The surface that the binder covered was built from several strands and loops of the target, a peptidase C51 domain-containing protein from Sphingobacteriaceae, together with a short helical stretch. It offered exposed aromatic rings, a cluster of basic side chains and a loop bearing a glutamate.

The target sequence: MATIQALLGILCLIAVHSYSLSHSNLLKNPSADLQSRNRIVQLARNEIGVRELTGNNDGKRIAEYLKAVGLKQEAPWCAAFVSWVFQKAGFAQPRTAWSPAMFNNAVNVKQPQRAVVFGIYFPELKRVAHVGLVERVDGDWLITIEGNTNNNGSWEGDGVYRKRRHKKTIYSYADWVGKEASL

The starting design, a 91-residue minibinder: MNYEELEKKLGVKLLTDPNDPIAHALELKSDKKKAILVLTKKQPSSKYYSKLFFEGKNISKEEAKELEKYYKFKEIKNQKELEEIIKEILK

Structure prediction before any mutation:
């Protein structure tokens, strides 16, 4: 059952195939990747509007993000938010509160797309210290969904926001969906 | 930074939300040069750090790479330094 070709293309799905999790060839199903990317983005969209309770990295939902990465105390949470989204989408990884750990040779990509993790580098810290999710690419711009940020000019993040960021402000991209990452 | 003043004084264009707490991008343009200058900071009271990207064909690749390297993560302490850097880039 379920040849590699039966898992590809929308037209093949019309034949009412139900799956092949075990075909010996490890070719990815492009439709499954698209569905995973849409699921990740929708889960992140549902969180837009979450705010900290007091501005100290606190609040019930933010505690859930931190719990997804094994933290029980209030802490900076942009990477925890991204990790929580991937967890809810059924991915085992990423699972980290440490923004640099979202980027490595296995997952780094040069171009953004839906559900790619982006990172912003801070020269004073000599590391990536802010991360978020690409919702979509719009020319030289990304539409993003990000935790532990704001739109009010304060340096302290307080919630989950949709933002618009110029690609040149982005240091790195990681694609945790591609290849064999989802199961 | 007072980006409205920079836009009037130097003819540059802020491309990004001035209220973003982390990163801003300026379009620098003259008759001969076009570039994007990215400014990143960690906290409101911190200094900014630059990153420069030339666009277009009016500057040699070697000159562009030298300037991009020189302005990679260069510390910018205040608006006067930013104005001086923009003028130097656009020479």
């Amino acid at each position: 059952m379920a040849t590699i070709q039966a898992l590809l293309g929308i037209l093949c799905l019309i034949a009412v195939h139900s799956y092949s999790l075990s075909h010996s060839n490890l070719l990815k199903n492009p439709s499954a990747d698209l569905q995973s990317r849409n699921r990740i983005v929708q889960l992140a969209r549902n969180e837009i509007g979450v705010r900290e309770l007091t501005g100290n990295n606190d609040g019930k939902r933010i505690a859930e993000y931190l719990k997804a990465v094994g933290l029980k105390q209030e802490a900076p949470w942009c990477a925890a938010f991204v990790s929580w989204v991937f967890q809810k989408a059924g991915f085992a990884q990423p699972r980290t509160a440490w923004s640099p750990a979202m980027f490595n040779n296995a997952v780094n990509v040069k171009q953004p797309q839906r559900a790619v993790v982006f990172g912003i580098y801070f020269p004073e810290l000599k590391r990536v210290a802010h991360v978020g999710l690409v919702e979509r690419v719009d020319g030289d711009w990304l539409i993003t969904i990000e935790g532990n940020t704001n739109n009010n000019g304060s340096w302290e993040g307080d919630g989950v926001y949709r933002k618009r960021r110029h690609k040149k402000t982005i240091y790195s991209y990681a694609d945790w969906v591609g290849k064999e990452a989802s199961l | 930074m007072n980006y409205e003043e920079l836009e009037k004084k130097l003819g540059v264009k802020l491309l990004t939300d001035p209220n973003d707490p982390i990163a801003h991008a300026l379009e620098l343009k003259s008759d001969k040069k076009k570039a994007i200058l990215v400014l990143t900071k960690k906290q409101p009271s911190s200094k900014y750090y630059s990153k420069l990207f030339f666009e277009g064909k009016n500057i040699s690749k070697e000159e562009a790479k030298e300037l991009e390297k020189y302005y990679k993560f260069k510390e910018i302490k205040n608006q006067k330094e930013l104005e001086e850097i923009i003028k130097e880039i656009l020479k």

Whenever we speak of binding, we are relying on a computed assessment of the interface, and the structures, too, were predicted rather than measured. Each variant was built on the best design so far, which we will call the template. All mutations were in the binder, and residues numbered above 100 belong to the target.

## Variant 1: Y49F, F53M, F73H

With Y49F, F53M and F73H, this was likely a far poorer binder than the template. Y49 had hydrogen-bonded to the target's E124, F53 had rested against K168, and F73 had covered Y121 and P123. Losing a hydroxyl and changing two hydrophobic rings may have been too much, but no reliable pose emerged to show which mattered.

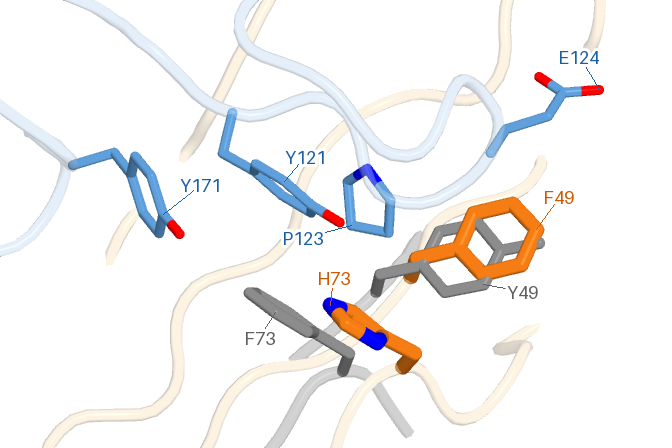
Y49F and F73H near the target's Y121, P123 and E124, with old side chains gray, new ones orange and target residues blue. Dashes in these pictures mark polar contacts in a single prediction; only those that persist from model to model count as bonds in the text.

## Variant 2: I22M, K42Y, Q43R

I22M, K42Y and Q43R likely made the binder tighter. M22 kept the target's F122 and H130 but let go of I120, while R43 lay against W155 as the glutamine had. Y42 added A129 to the lysine's partners, F122 and L125. A ring plausibly suited that greasy patch better than a charge, although we cannot divide the credit. All three mutations entered the template.

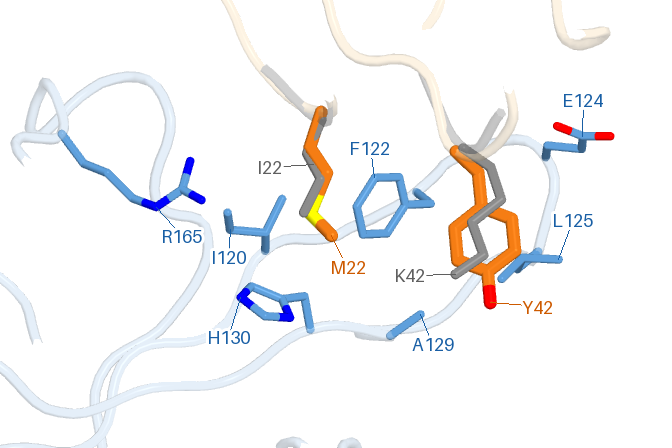
I22M and K42Y beside the target's F122, L125, A129 and H130.

## Variant 3: A25V, S46N

The sequence containing A25V and S46N was predicted to bind about as tightly as the template, which stayed in place. Valine touched the target's H166 just as alanine had. N46 lost the serine's hydrogen bond to E124, so that bond was perhaps dispensable, or was offset by new packing from the binder's T40 and Y42.

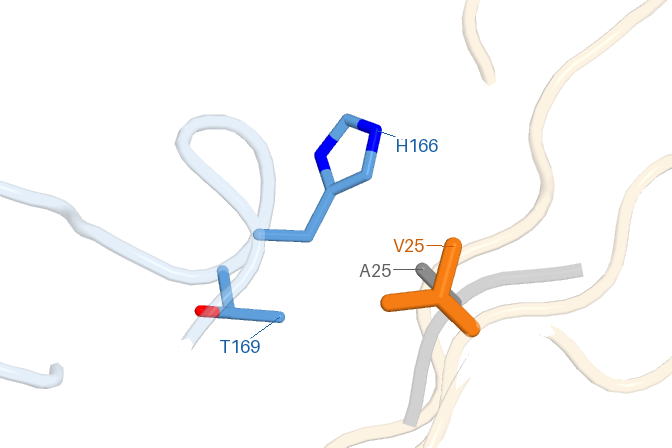
A25V with the target's H166 and T169.

## Variant 4: M22F, T40Q, F73L

The predicted effect of M22F, T40Q and F73L on binding was strongly negative. In the template, M22 met the target's F122 and H130, while T40 grazed Y121 and P123, where F73 also packed. A longer polar side chain and a missing ring could both have disturbed that patch, but the variant could not be placed with confidence.

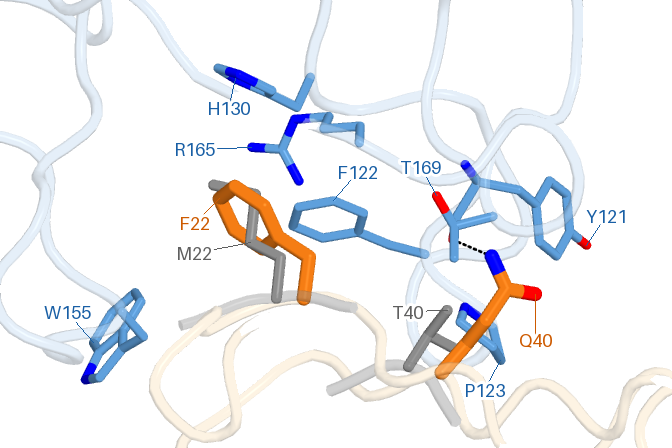
M22F and T40Q near the target's Y121, F122, P123 and H130.

## Variant 5: D20P, Y42F, F53M

D20P, Y42F and F53M gave what was likely a much poorer binder. F42 and M53 kept their predecessors' partners. Proline, however, gave up the salt bridges from D20 to the target's K163 and R165, and touched only G153. That lost charge pairing was the most obvious suspect.

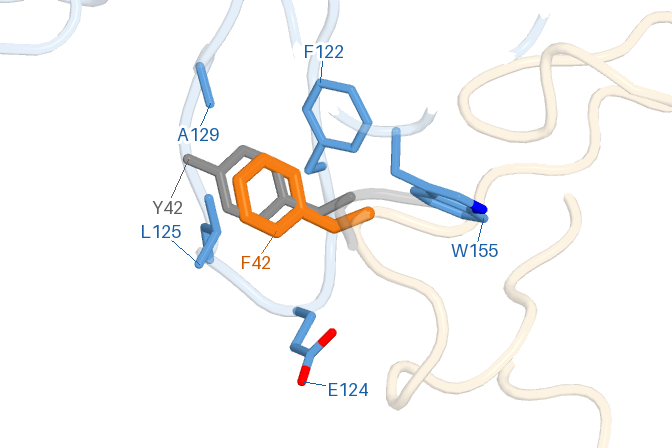
Y42F against the target's F122, L125 and A129.

## Variant 6: M22Y, K72E

M22Y and K72E likely tightened binding. Y22 packed against the target's F122 and H130, as methionine had, and a flat ring may have fitted those aromatic neighbours better. The binder's Y42 also gained packing and a backbone hydrogen bond with E124. Position 72 made no lasting contact before or after, though the charge reversal might have favored the basic site from a distance. Both mutations were carried forward.

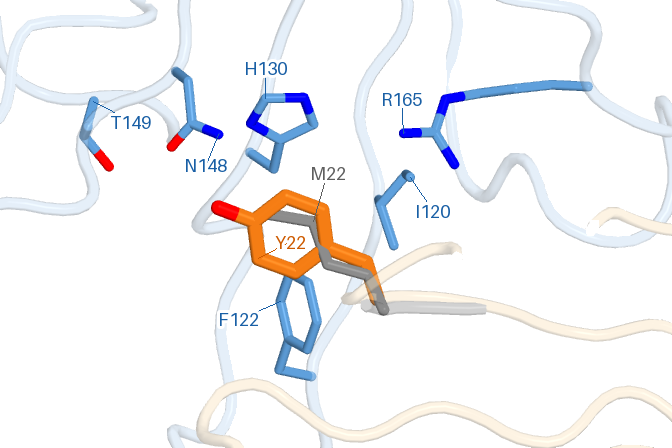
M22Y among the target's I120, F122, H130 and R165.

## Variant 7: K51P, F53Y

The sequence with K51P and F53Y was predicted to bind far more loosely, and its pose was uncertain. K51 had only brushed the target's Y171, while F53 lay against K168. Both sat in the binder's third strand, where proline, lacking a backbone NH, could have disrupted the sheet.

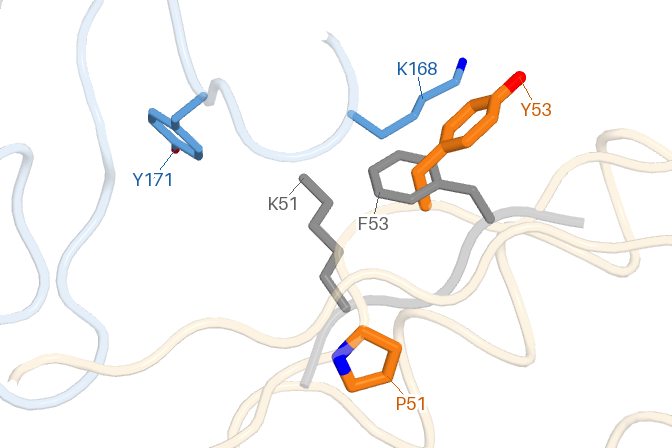
F53Y and K51P near the target's K168 and Y171.

## Variant 8: D20Y, A23D, I36F

The computed effect of D20Y, A23D and I36F was sharply negative. Tyrosine could not replace the charge that D20 offered the target's K163 and R165. Aspartate put a charge where A23 had nestled against T169, and phenylalanine added bulk where I36 met K168. Without a trustworthy pose, each remained a possible cause.

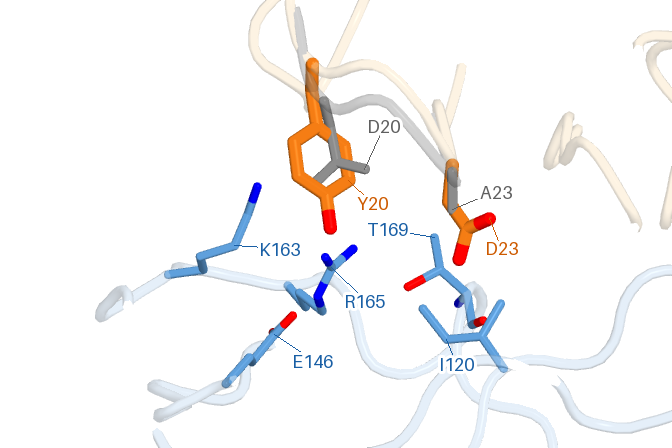
D20Y and A23D near the target's K163, R165 and T169, with the variant laid onto the earlier design's pose.

## Variant 9: L15R, I36V, K47H

With L15R, I36V and K47H, we likely had a far poorer binder, and no convincing pose. L15, in a loop, had rested on the target's W141, and I36 on K168, whereas K47 scarcely reached E124. Charging one hydrophobic contact and trimming another may have weakened this side of the interface.

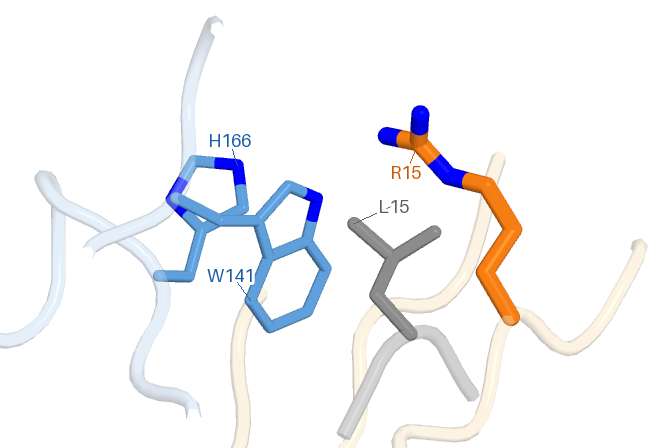
L15R by the target's W141 and H166.

## Variant 10: S46E, F73V

S46E and F73V likely made the binder much looser. Neither new side chain held a contact, so the hydrogen bond to the target's E124 and the packing on Y121 and P123 were gone. The binder's Y42 also slipped off F122 and L125. Glutamate may have been repelled by E124, and valine was probably too short to stand in for the ring.

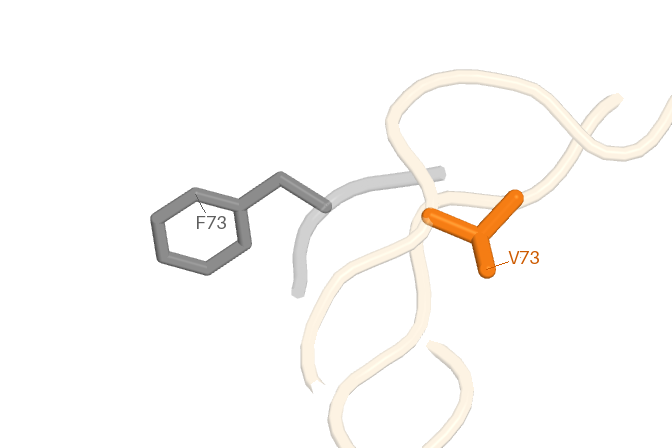
F73V, with the old binder laid onto the new pose and no target residue close enough to be drawn.

## Variant 11: A23V, A25V

The sequence containing A23V and A25V was predicted to bind more loosely. In the binder's first strand, V23 kept the target's T169 and added I120, but V25 now only skimmed H166. Since A25V had seemed tolerated in variant 3, on an earlier template, crowding at position 23 was the likelier explanation.

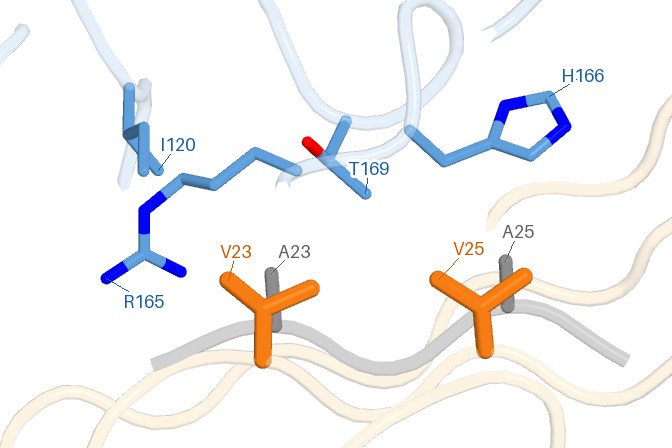
A23V and A25V facing the target's I120, H166 and T169.

## Variant 12: D20E, Y42R, F53Y

The modelled effect of D20E, Y42R and F53Y was negative. E20 preserved the salt bridges to the target's K163 and R165, and Y53 stayed on K168. R42 lost A129 and the backbone hydrogen bond to E124, while the binder's L15 left W141. Keeping the charge pairing was apparently not enough.

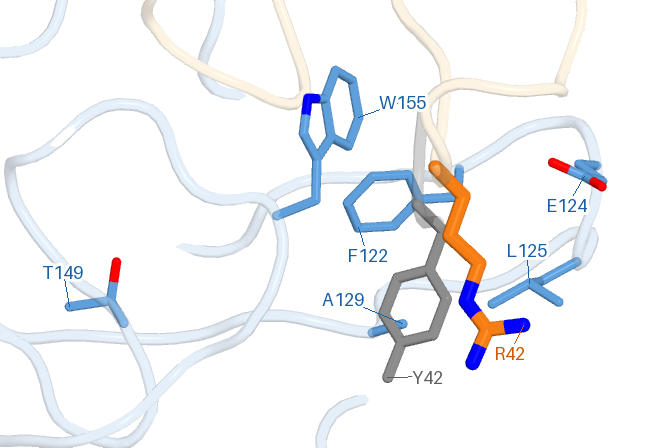
Y42R beside the target's F122, E124, L125 and A129.

## Variant 13: A23Q, T40I, K41Y

A23Q, T40I and K41Y likely produced a far poorer binder. Q23 gained hydrogen bonds to the target's R165 and T169, I40 packed against F122 and P123, and Y41 stayed as peripheral as the lysine. Meanwhile, the binder's Y42 lost A129 and its backbone bond to E124. The larger side chains may have bought their contacts by displacing better ones.

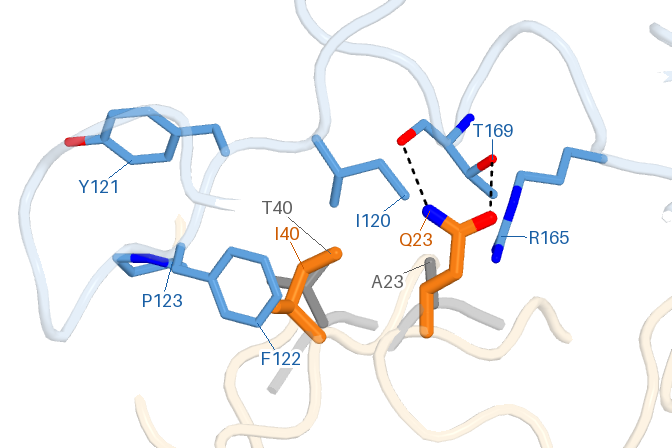
A23Q and T40I with the target's F122, P123, R165 and T169.

## Variant 14: D20G, V38A, K47R

D20G, V38A and K47R likely loosened binding greatly. Glycine abandoned the salt bridges to the target's K163 and R165. In the second strand, A38 hardly reached K168, where valine had packed against both K168 and T169. Position 47 remained marginal, so the two truncations were the probable causes.

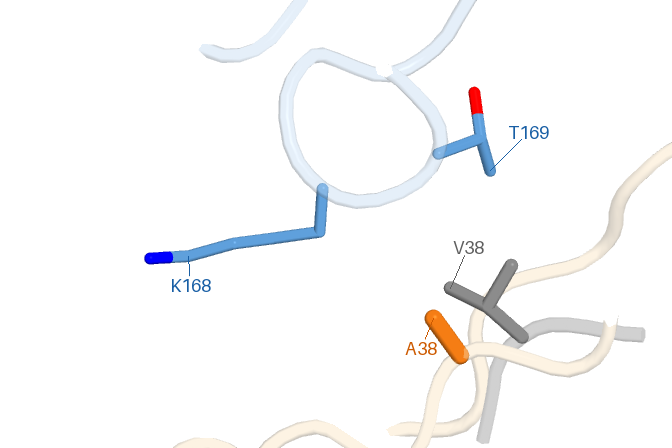
V38A opposite the target's K168 and T169.

## Variant 15: A23L, S46P

The sequence carrying A23L and S46P was predicted to bind much more loosely. L23 reached the target's I120 as well as T169, and P46 lost the hydrogen bond to E124. The binder's Y42 again lost A129 and its backbone bond. Extra bulk at 23 or a stiffened loop at 46 could have shifted the fit.

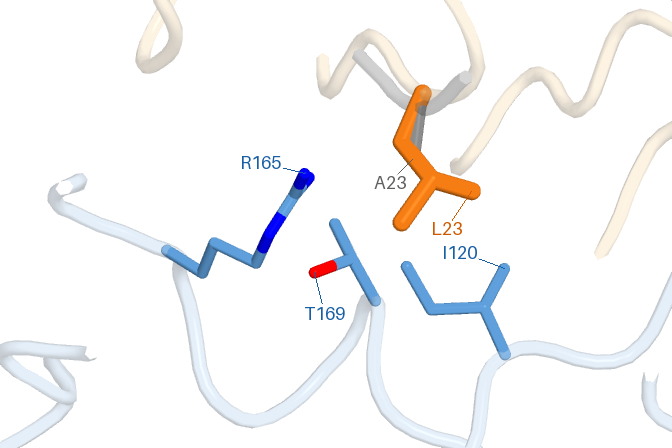
A23L near the target's I120, R165 and T169.

## Variant 16: D20E, Y22V, F53H

The expected effect of D20E, Y22V and F53H on binding was negative. E20 retained both salt bridges, and H53 still met the target's K168. V22 kept F122 but traded H130 for W155, perhaps being too short to span the tyrosine's site. As in variant 12, the binder's L15 left W141, hinting that the longer acid moved their shared loop.

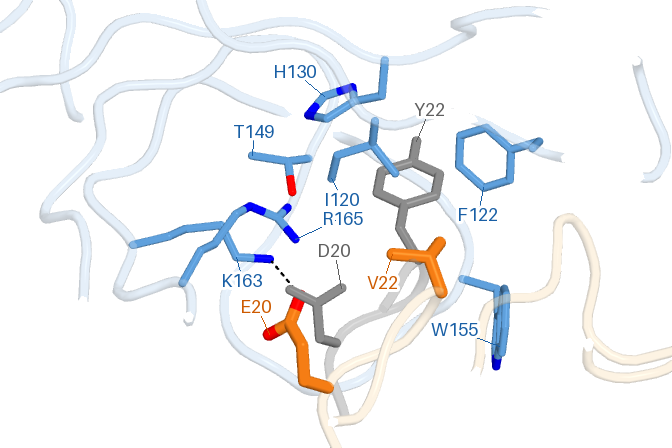
Y22V and D20E near the target's F122, H130, K163 and R165.

## Variant 17: T40Q, R43L, S46P

With T40Q, R43L and S46P, this was likely a far poorer binder, lacking a dependable pose. T40 and R43 had touched the target only lightly, and S46 had hydrogen-bonded to E124. Those contacts explained little, though the mutations might have reshaped the loop carrying the binder's Y42.

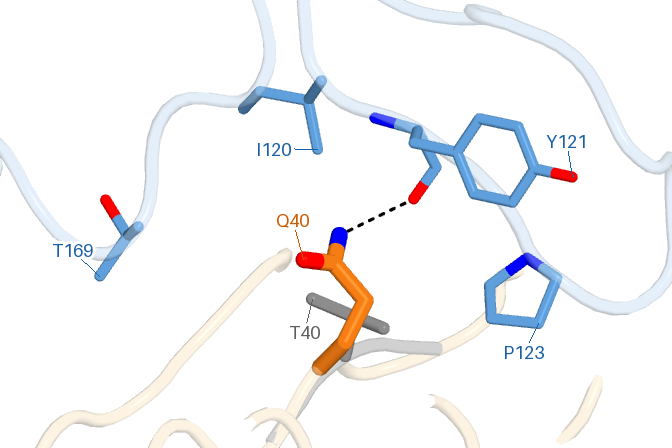
T40Q near the target's Y121 and P123.

## Variant 18: D20L, V38L, Y49R

D20L, V38L and Y49R likely made the binder far looser. Leucine removed the charge facing the target's K163 and R165, L38 was larger than the valine against K168 and T169, and arginine replaced the ring lying on P123 and E124. The pose was too uncertain to separate these effects.

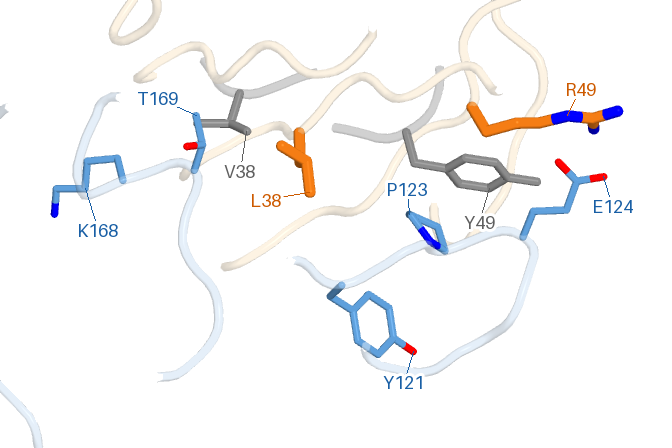
V38L and Y49R near the target's P123, E124, K168 and T169.

## What the predictions favored

The best design was variant 6, which differed from the start by I22Y, K42Y, Q43R and K72E. It had a confidently modelled interface and was predicted to bind far better than the starting design.

Its sequence: MNYEELEKKLGVKLLTDPNDPYAHALELKSDKKKAILVLTKYRPSSKYYSKLFFEGKNISKEEAKELEKYYEFKEIKNQKELEEIIKEILK

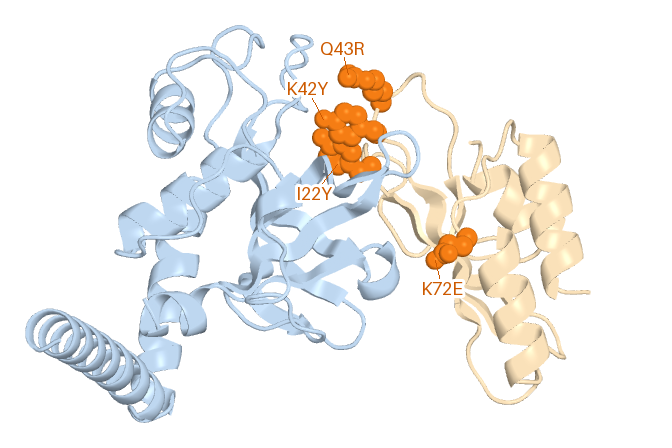
The whole final complex, with the target pale blue, the binder pale orange and the side chains that differ from the start as orange spheres.

Because mutations always came in groups, our preferences at single positions remained inferences. The predictions favored aromatic side chains around the target's stretch from Y121 to L125: binder Y22 against F122 and H130, Y42 against F122, L125 and A129, Y49 on P123 and E124, and F73 on Y121 and P123. They also favored an acid at binder position 20, preferably aspartate, facing K163 and R165.

Elsewhere, they favored close hydrophobic packing, with binder L15 on the target's W141, and I36, V38 and F53 around K168. Binder position 23, against T169, seemed best left as alanine, since every larger replacement belonged to a poorer variant, even when it added contacts.

The changes to avoid, on these predictions, were removing the acid at 20, enlarging 23, resizing 38, giving up the interface's aromatic rings, and placing proline in the binder's third strand or at 46.